Side-chain swaps in a minibinder against a Bradyrhizobium DUF2591 protein

The site on this DUF2591 domain-containing protein from Bradyrhizobium posed a mixed chemical problem. Its strands and loops presented acidic side chains, aromatic rings and backbone polar groups, all of which a helical binder of 91 residues had to accommodate. All structures and binding effects described here were predicted by computation, and none was measured.

Target sequence: MVDAMNNETLFNCYTHNAEPEWSGFTALEIGGCIDEGDITHGGVPDNLAQFWTVYGRCTWGGVEAISDCDTRVLAVAVAAELGRRSNLPVRNE

Starting binder: MEERVREGLKKLEELVEKGDKDGAREAMEEMLEIILEMAEKDEQEAIDYLRRVMRAVGPVPEIREVAKEVLLENLKGHKRLKWQAENYFNN

Here is the predicted structure of the unmutated complex.
Amino acid sequence: MVDAMNNETLFNCYTHNAEPEWSGFTALEIGGCIDEGDITHGGVPDNLAQFWTVYGRCTWGGVEAISDCDTRVLAVAVAAELGRRSNLPVRNE
Amino acid sequence: MEERVREGLKKLEELVEKGDKDGAREAMEEMLEIILEMAEKDEQEAIDYLRRVMRAVGPVPEIREVAKEVLLENLKGHKRLKWQAENYFNN
Repeated sequence: MVDAMNNETLFNCYTHNAEPEWSGFTALEIGGCIDEGDITHGGVPDNLAQFWTVYGRCTWGGVEAISDCDTRVLAVAVAAELGRRSNLPVRNE
Repeated sequence: MEERVREGLKKLEELVEKGDKDGAREAMEEMLEIILEMAEKDEQEAIDYLRRVMRAVGPVPEIREVAKEVLLENLKGHKRLKWQAENYFNN
């Protein structure tokens, strides 16, 4: 039986792990990230990444982080679930 | 603290609608003071309000560019807040 992922896993970049308003996004994306102490770098190759963020692509700008995931496998699962809820396309990198 | 932020957001939204770059810059600088004060107590709440500021300036490209300058300069030393702005403005 597949357990539903909890709100912390799905929305940990939002206060109270709250589901966002999806109408502000055009797509979901996954990006690898590195935390180098003072700076976090996004958009890194998977072999260099320390964690993976599921992003919403914003209508007017770049991206907004929705969930930080410890593994790429988890990020893919999170993005798929969010795509199911929102009807947004998921674009993998 | 919420009332100050709501008032600031309303002012900013009106200035963006008018296309008033100088007014929007000033309003954003005022909002940043509030957001940074808030971050000392609750960083996630501060991030939520920063996102609202960034979304408010999104529709007008020239104001979005002013916002990029203001936010990235003033968020130096505030790692998580700056990362949110970089995500929004640097794609």

In the starting model, the binder's helix 3 met target residues Cys13 to Thr15 and Glu64. Its following loop and helix 4 reached the target's Trp60, and helix 5 ran from the target's Asp35 and Thr40 to the strand around Val63. Each step was compared with the incumbent, the best design up to that point.

The first swap, R55E, made predicted binding much weaker. The binder's Arg55, on helix 3, had formed a salt bridge with the target's Glu64, and the variant could not be placed reliably on the target. Replacing that charge pair with two acids probably turned attraction into repulsion.

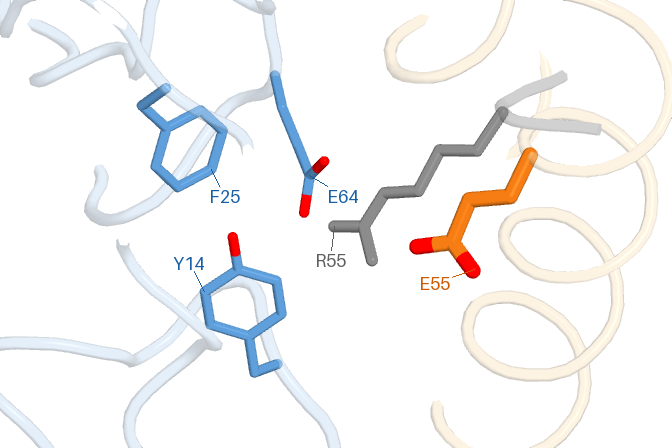
R55E near target Tyr14, Phe25 and Glu64, with the old side chain gray, the new one orange and target residues blue. Only one of the repeated predictions is pictured each time, with dashes for its possible hydrogen bonds; the text follows the consensus of the predictions, so the two can differ.

Under Q44N with R55N, modelled binding was impaired, and the binding mode became uncertain. The binder's Gln44, also on helix 3, had hydrogen-bonded to the backbone of target Cys13 and rested against Tyr14 and Thr15. Both replacements were shorter, and Asn55 had no charge to offer the target's Glu64, so either could have contributed.

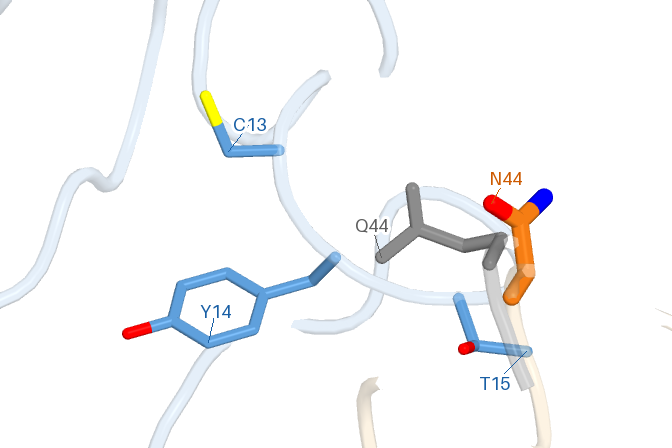
Q44N with target Cys13, Tyr14 and Thr15.

With N87K, the binder was predicted to hold far more loosely, and no dependable complex emerged. Its Asn87, on helix 5, had lain against target Val63, with a hydrogen bond between their backbones. A long, charged lysine may have obstructed so close an approach.

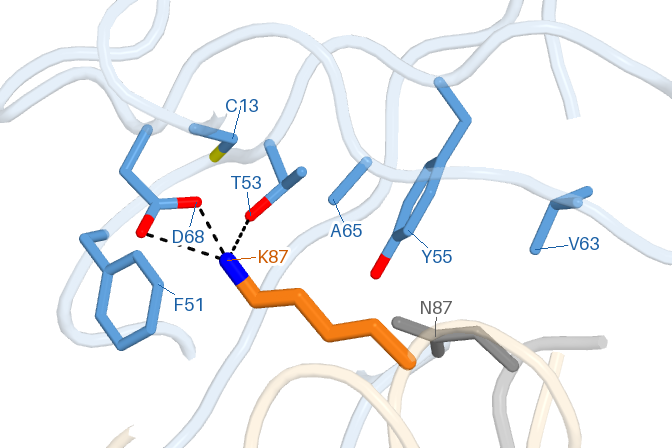
N87K among target Cys13, Phe51, Thr53, Tyr55, Val63, Ala65 and Asp68.

The variant combining K79Y and N87M lost a great deal of predicted affinity and had no well-defined position on the target. The binder's Lys79, on helix 5, had paired with target Asp35, hydrogen-bonded to the Gly37 backbone and touched Asp38. Tyrosine could not supply that charge, while methionine again put a long side chain at position 87. The two effects were not separated.

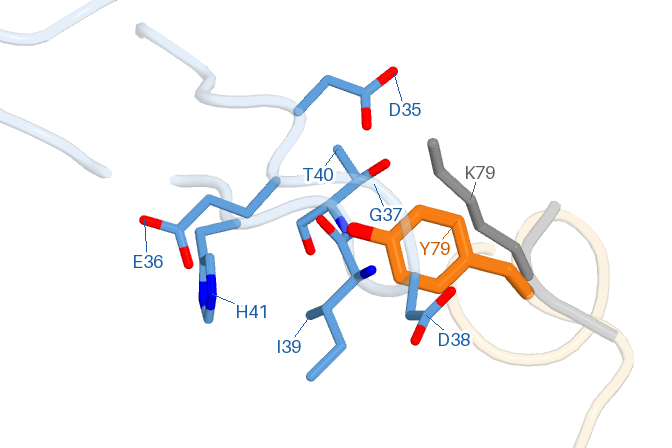
K79Y, laid onto the earlier design's pose, with target Asp35 through His41.

The V5F mutant was expected to bind more avidly, and it became the incumbent. Position 5, on helix 1, made no lasting target contact with either side chain. Elsewhere, the binder's Met54 and Arg64 settled against target Trp60, and its Arg80 paired with Asp68. Its Arg51 lost a backbone bond to Ala65, and its Tyr88 left Gly61 and Gly62. The larger ring may have altered packing within the binder, but the contacts did not establish a cause.

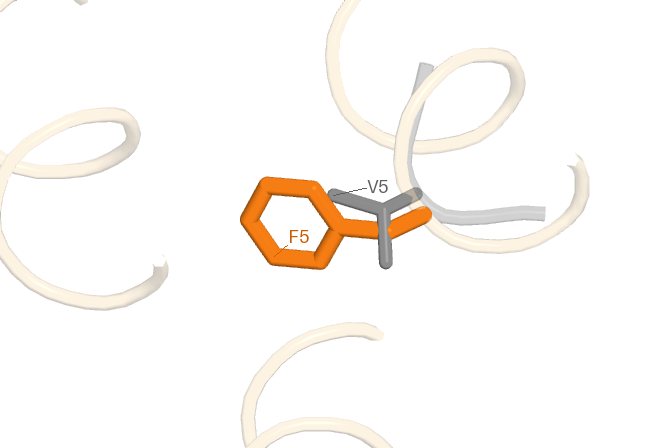
V5F, with no target residue near enough to be drawn.

When P59Y was made, the binder was predicted to bind worse. Its loop residue Pro59 had packed against target Trp60, which tyrosine only grazed. The binder's Met54 also left Trp60, and its Arg80 lost Asp68. Proline's compact, rigid ring probably shaped the loop to fit the indole.

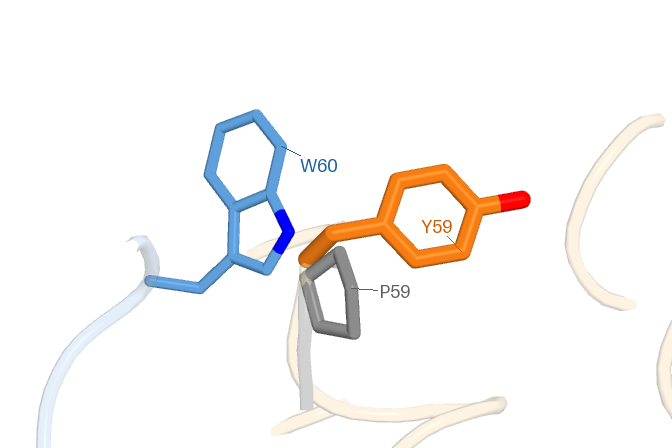
P59Y beside target Trp60.

R64A together with Y88F made computed binding much weaker and left the docking unresolved. The binder's Arg64, on helix 4, had covered target Trp60. Its Tyr88, on helix 5, had touched Cys58, Trp60 and Glu64 and hydrogen-bonded to the last of these. The swaps removed most of one side chain and the hydroxyl of the other, and either loss might have mattered.

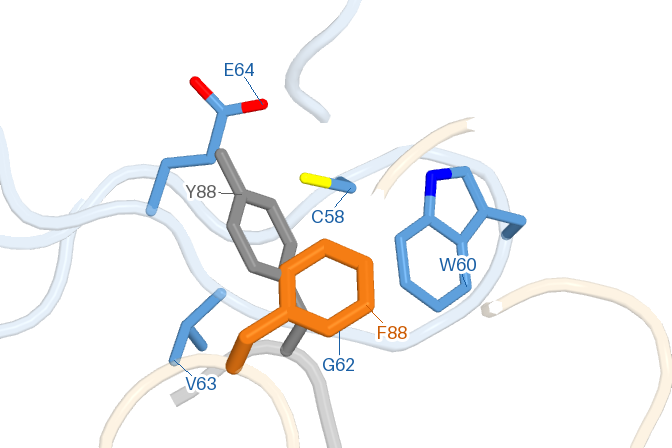
Y88F with target Cys58, Trp60, Gly62, Val63 and Glu64.

Predicted binding under W83R was improved, and the swap joined V5F in the incumbent. The binder's Trp83, on helix 5, had rested on target Thr40, Thr53 and Ala65. Arginine kept the Thr40 contact, hydrogen-bonded to Thr53 and formed a salt bridge with Asp68, replacing the binder's Arg80 as its partner. This polar, acidic patch apparently suited a cation better than an indole. The gain came despite the binder's Met54 and Arg64 losing their packing on target Trp60.

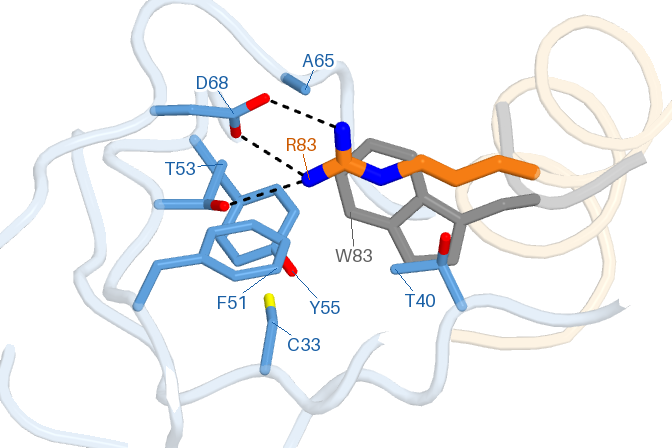
W83R among target Cys33, Thr40, Phe51, Thr53, Tyr55, Ala65 and Asp68.

Q44Y gave a binder predicted to be looser than the incumbent. Tyrosine retained a main-chain hydrogen bond to target Thr15 but gave up glutamine's bond to the Cys13 backbone and its packing against Tyr14 and Thr15. A slender amide seemed to fit this loop better than a bulky ring.

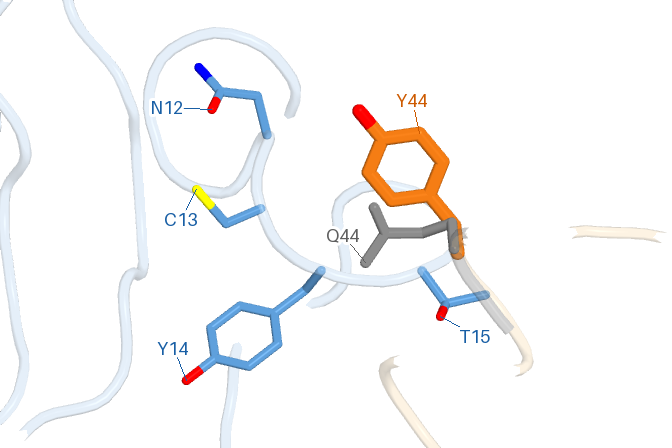
Q44Y with target Asn12, Cys13, Tyr14 and Thr15.

The P59F variant lost predicted affinity. Phenylalanine touched target Thr59 as well as Trp60, and the binder's Met54, Arg64 and Tyr88 all gained packing on Trp60. However, its Arg64 lost a hydrogen bond to the Trp60 backbone, and its Tyr88 parted from Gly61 and Gly62. Added contact around the indole evidently did not compensate for replacing proline.

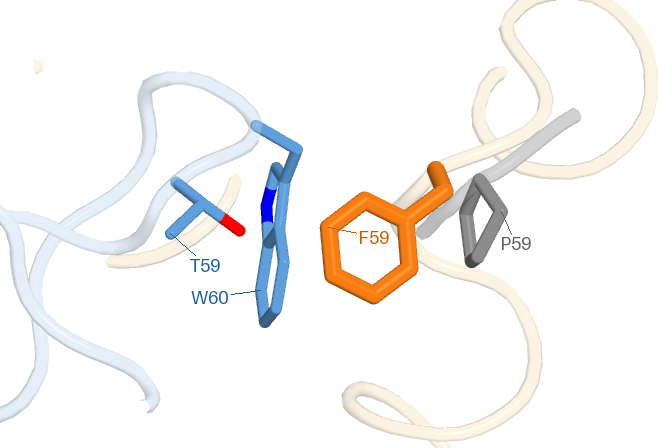
P59F beside target Thr59 and Trp60.

The mutant carrying E45I and N87S was expected to bind more avidly, and both swaps were carried forward. Position 45, on helix 3, only brushed target Thr15 before and after. The binder's Ser87 kept asparagine's backbone bond and packing with target Val63. Around it, Gln84 gained a bond to the Val63 backbone, and Met54 and Arg64 returned to packing on target Trp60, while backbone bonds to Ala65 and Trp60 lapsed. The smaller serine may have let helix 5 reseat, although this step alone could not assign credit.

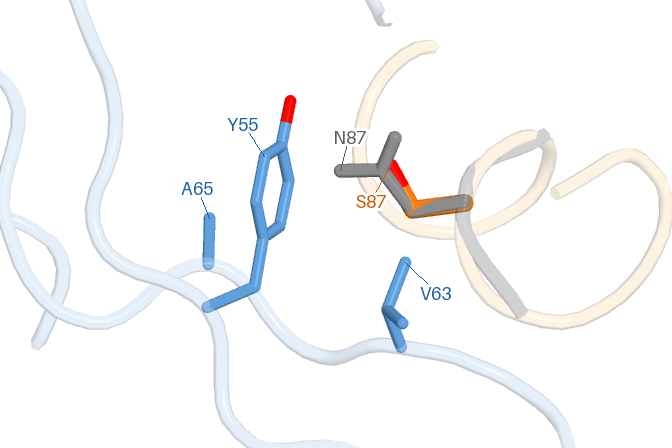
N87S with target Tyr55, Val63 and Ala65.

Once R64P was introduced, the binder was predicted to bind far worse, and its placement became unreliable. Proline removed the long side chain that had lain against target Trp60. Lacking a backbone NH, it may also have distorted helix 4.

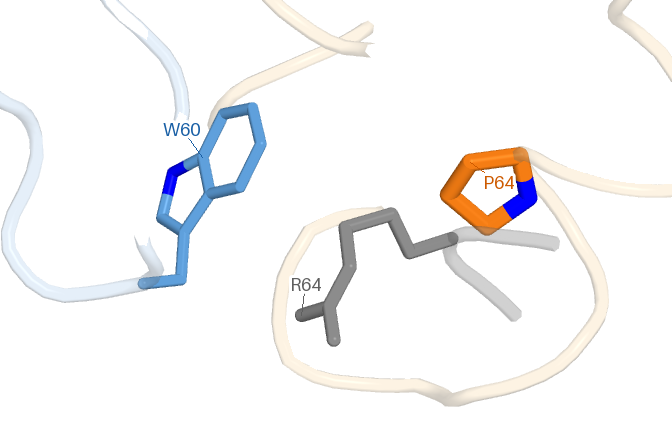
R64P, laid onto the earlier design's pose, near target Trp60.

P59N with E86Q made modelled binding much weaker. The binder's Asn59 still touched target Trp60, and position 86, on helix 5, remained at the fringe of target Thr40. The binder's Arg55, however, abandoned its salt bridge with Glu64 and contacted Trp60, its Arg51 lost the Cys13 backbone, and its Met54 left Trp60. A looser loop could have displaced helix 3, but E86Q could not be ruled out.

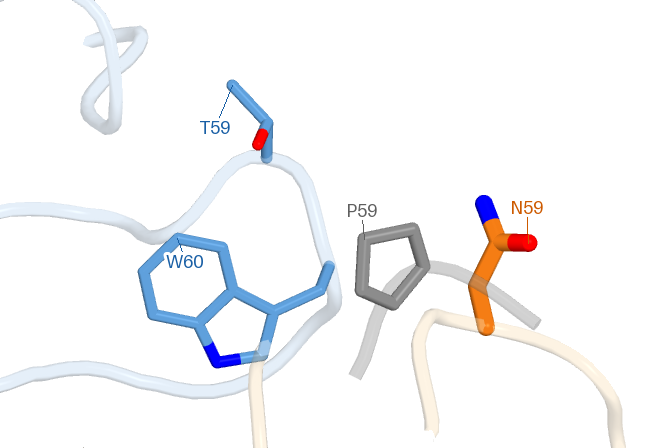
P59N beside target Thr59 and Trp60.

Under P59I, predicted binding was severely impaired. Isoleucine held no stable target contact. The binder's Tyr88 and Phe89 made new contacts with target Trp60, but its Met54 withdrew, and its Gln84 lost Val63 and Glu64. Hydrophobicity alone therefore seemed an inadequate substitute for proline's shape.

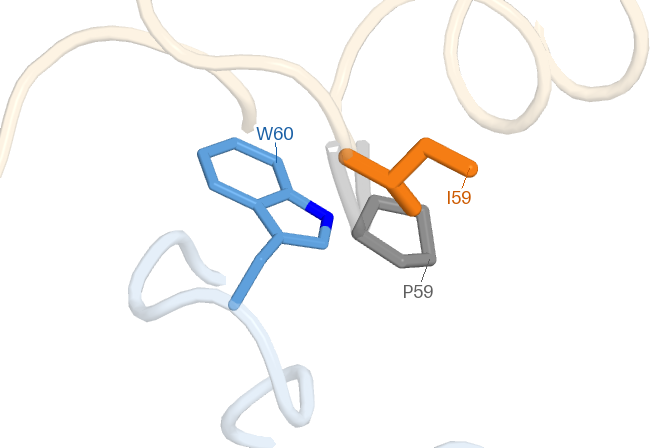
P59I near target Trp60.

With Q84R and N91Q, the binder was predicted to be far looser than the incumbent. Its Gln84, on helix 5, had hydrogen-bonded to the backbones of target Val63 and Ala65, whereas arginine touched Cys13 and Ala65 and paired with Asp68. The terminal Asn91 had bonded to target Arg57 and the Gly61 backbone; glutamine reached Arg57 through its main chain and merely touched Gly61. The new salt bridge apparently did not repay the lost hydrogen bonds, though neither swap was tested alone.

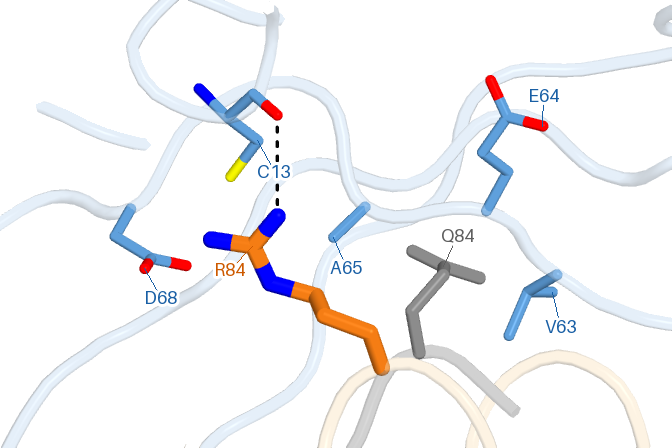
Q84R with target Cys13, Val63, Glu64, Ala65 and Asp68.

The variant pairing R55Y with N91Q lost much of its predicted affinity. The binder's Tyr55 offered target Glu64 a neutral hydrogen bond in place of the salt bridge, and its Arg51 lost the Cys13 backbone. Gln91 again failed to reproduce the bond to target Gly61. The result was consistent with a need for charge at position 55, without isolating it.

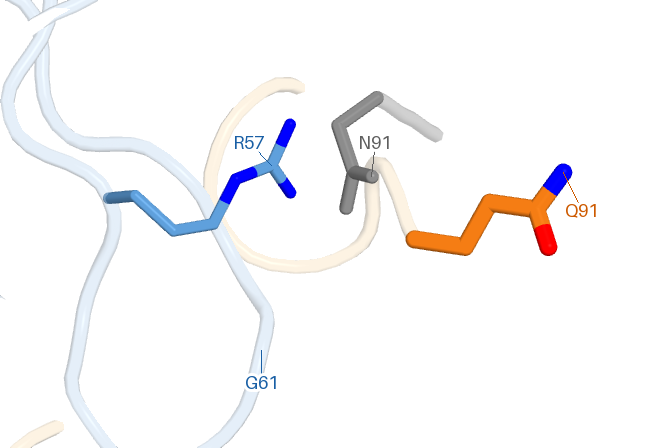
N91Q with target Arg57 and Gly61, the old binder laid onto the new pose.

The S87N mutant, which restored the original residue while retaining Ile45, was expected to bind less avidly. Asparagine made the same contacts with target Val63 as serine. Yet the binder's Gln84 lost its bond to the Val63 backbone, and its Met54 and Arg64 no longer packed on Trp60, although Tyr88 regained Gly61 and Gly62. This reversal supported a contribution from serine itself and left the value of E45I open.

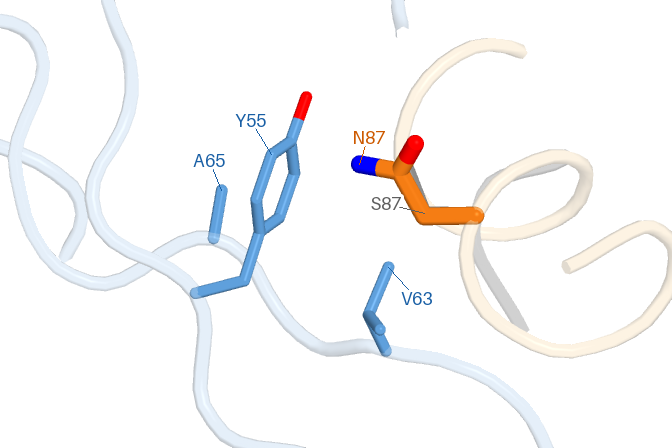
S87N with target Tyr55, Val63 and Ala65.

The best design overall carried V5F, E45I, W83R and N87S. It was predicted to bind far better than the starting binder, with a confidently modelled interface.

Final binder: MEERFREGLKKLEELVEKGDKDGAREAMEEMLEIILEMAEKDEQIAIDYLRRVMRAVGPVPEIREVAKEVLLENLKGHKRLKRQAESYFNN

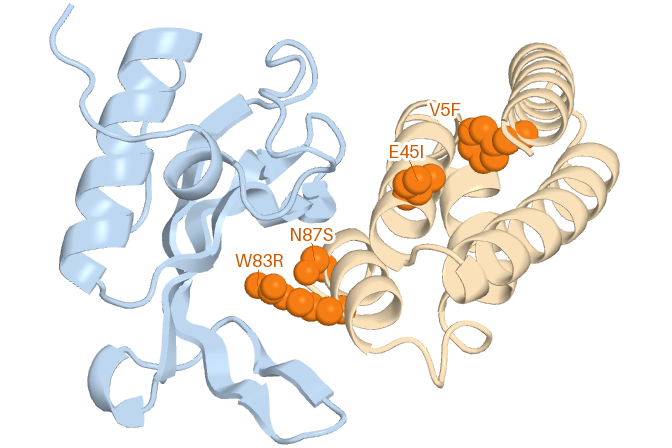
The final complex, with the target pale blue, the binder pale orange and side chains differing from the start as orange spheres.

For this target, the predictions favored cationic binder residues opposite its acids: Arg51 and Arg55 at Glu64, Arg83 at Asp68 and Lys79 at Asp35. They favored retaining the binder's Gln44, Gln84 and Asn91, amides that bonded to the target backbone, and a small serine at position 87 against Val63. The target's Trp60 was best served by the binder's Pro59, supported by Met54, Arg64 and Tyr88, and Phe5 helped from outside the interface. Support for Lys79, Gln84, Tyr88 and Asn91 rested on paired swaps, and Arg51 and Met54 were never varied. The predictions argued against an acid at position 55, a bulky ring at 44, proline at 64, long side chains at 87 and every tested replacement of Pro59.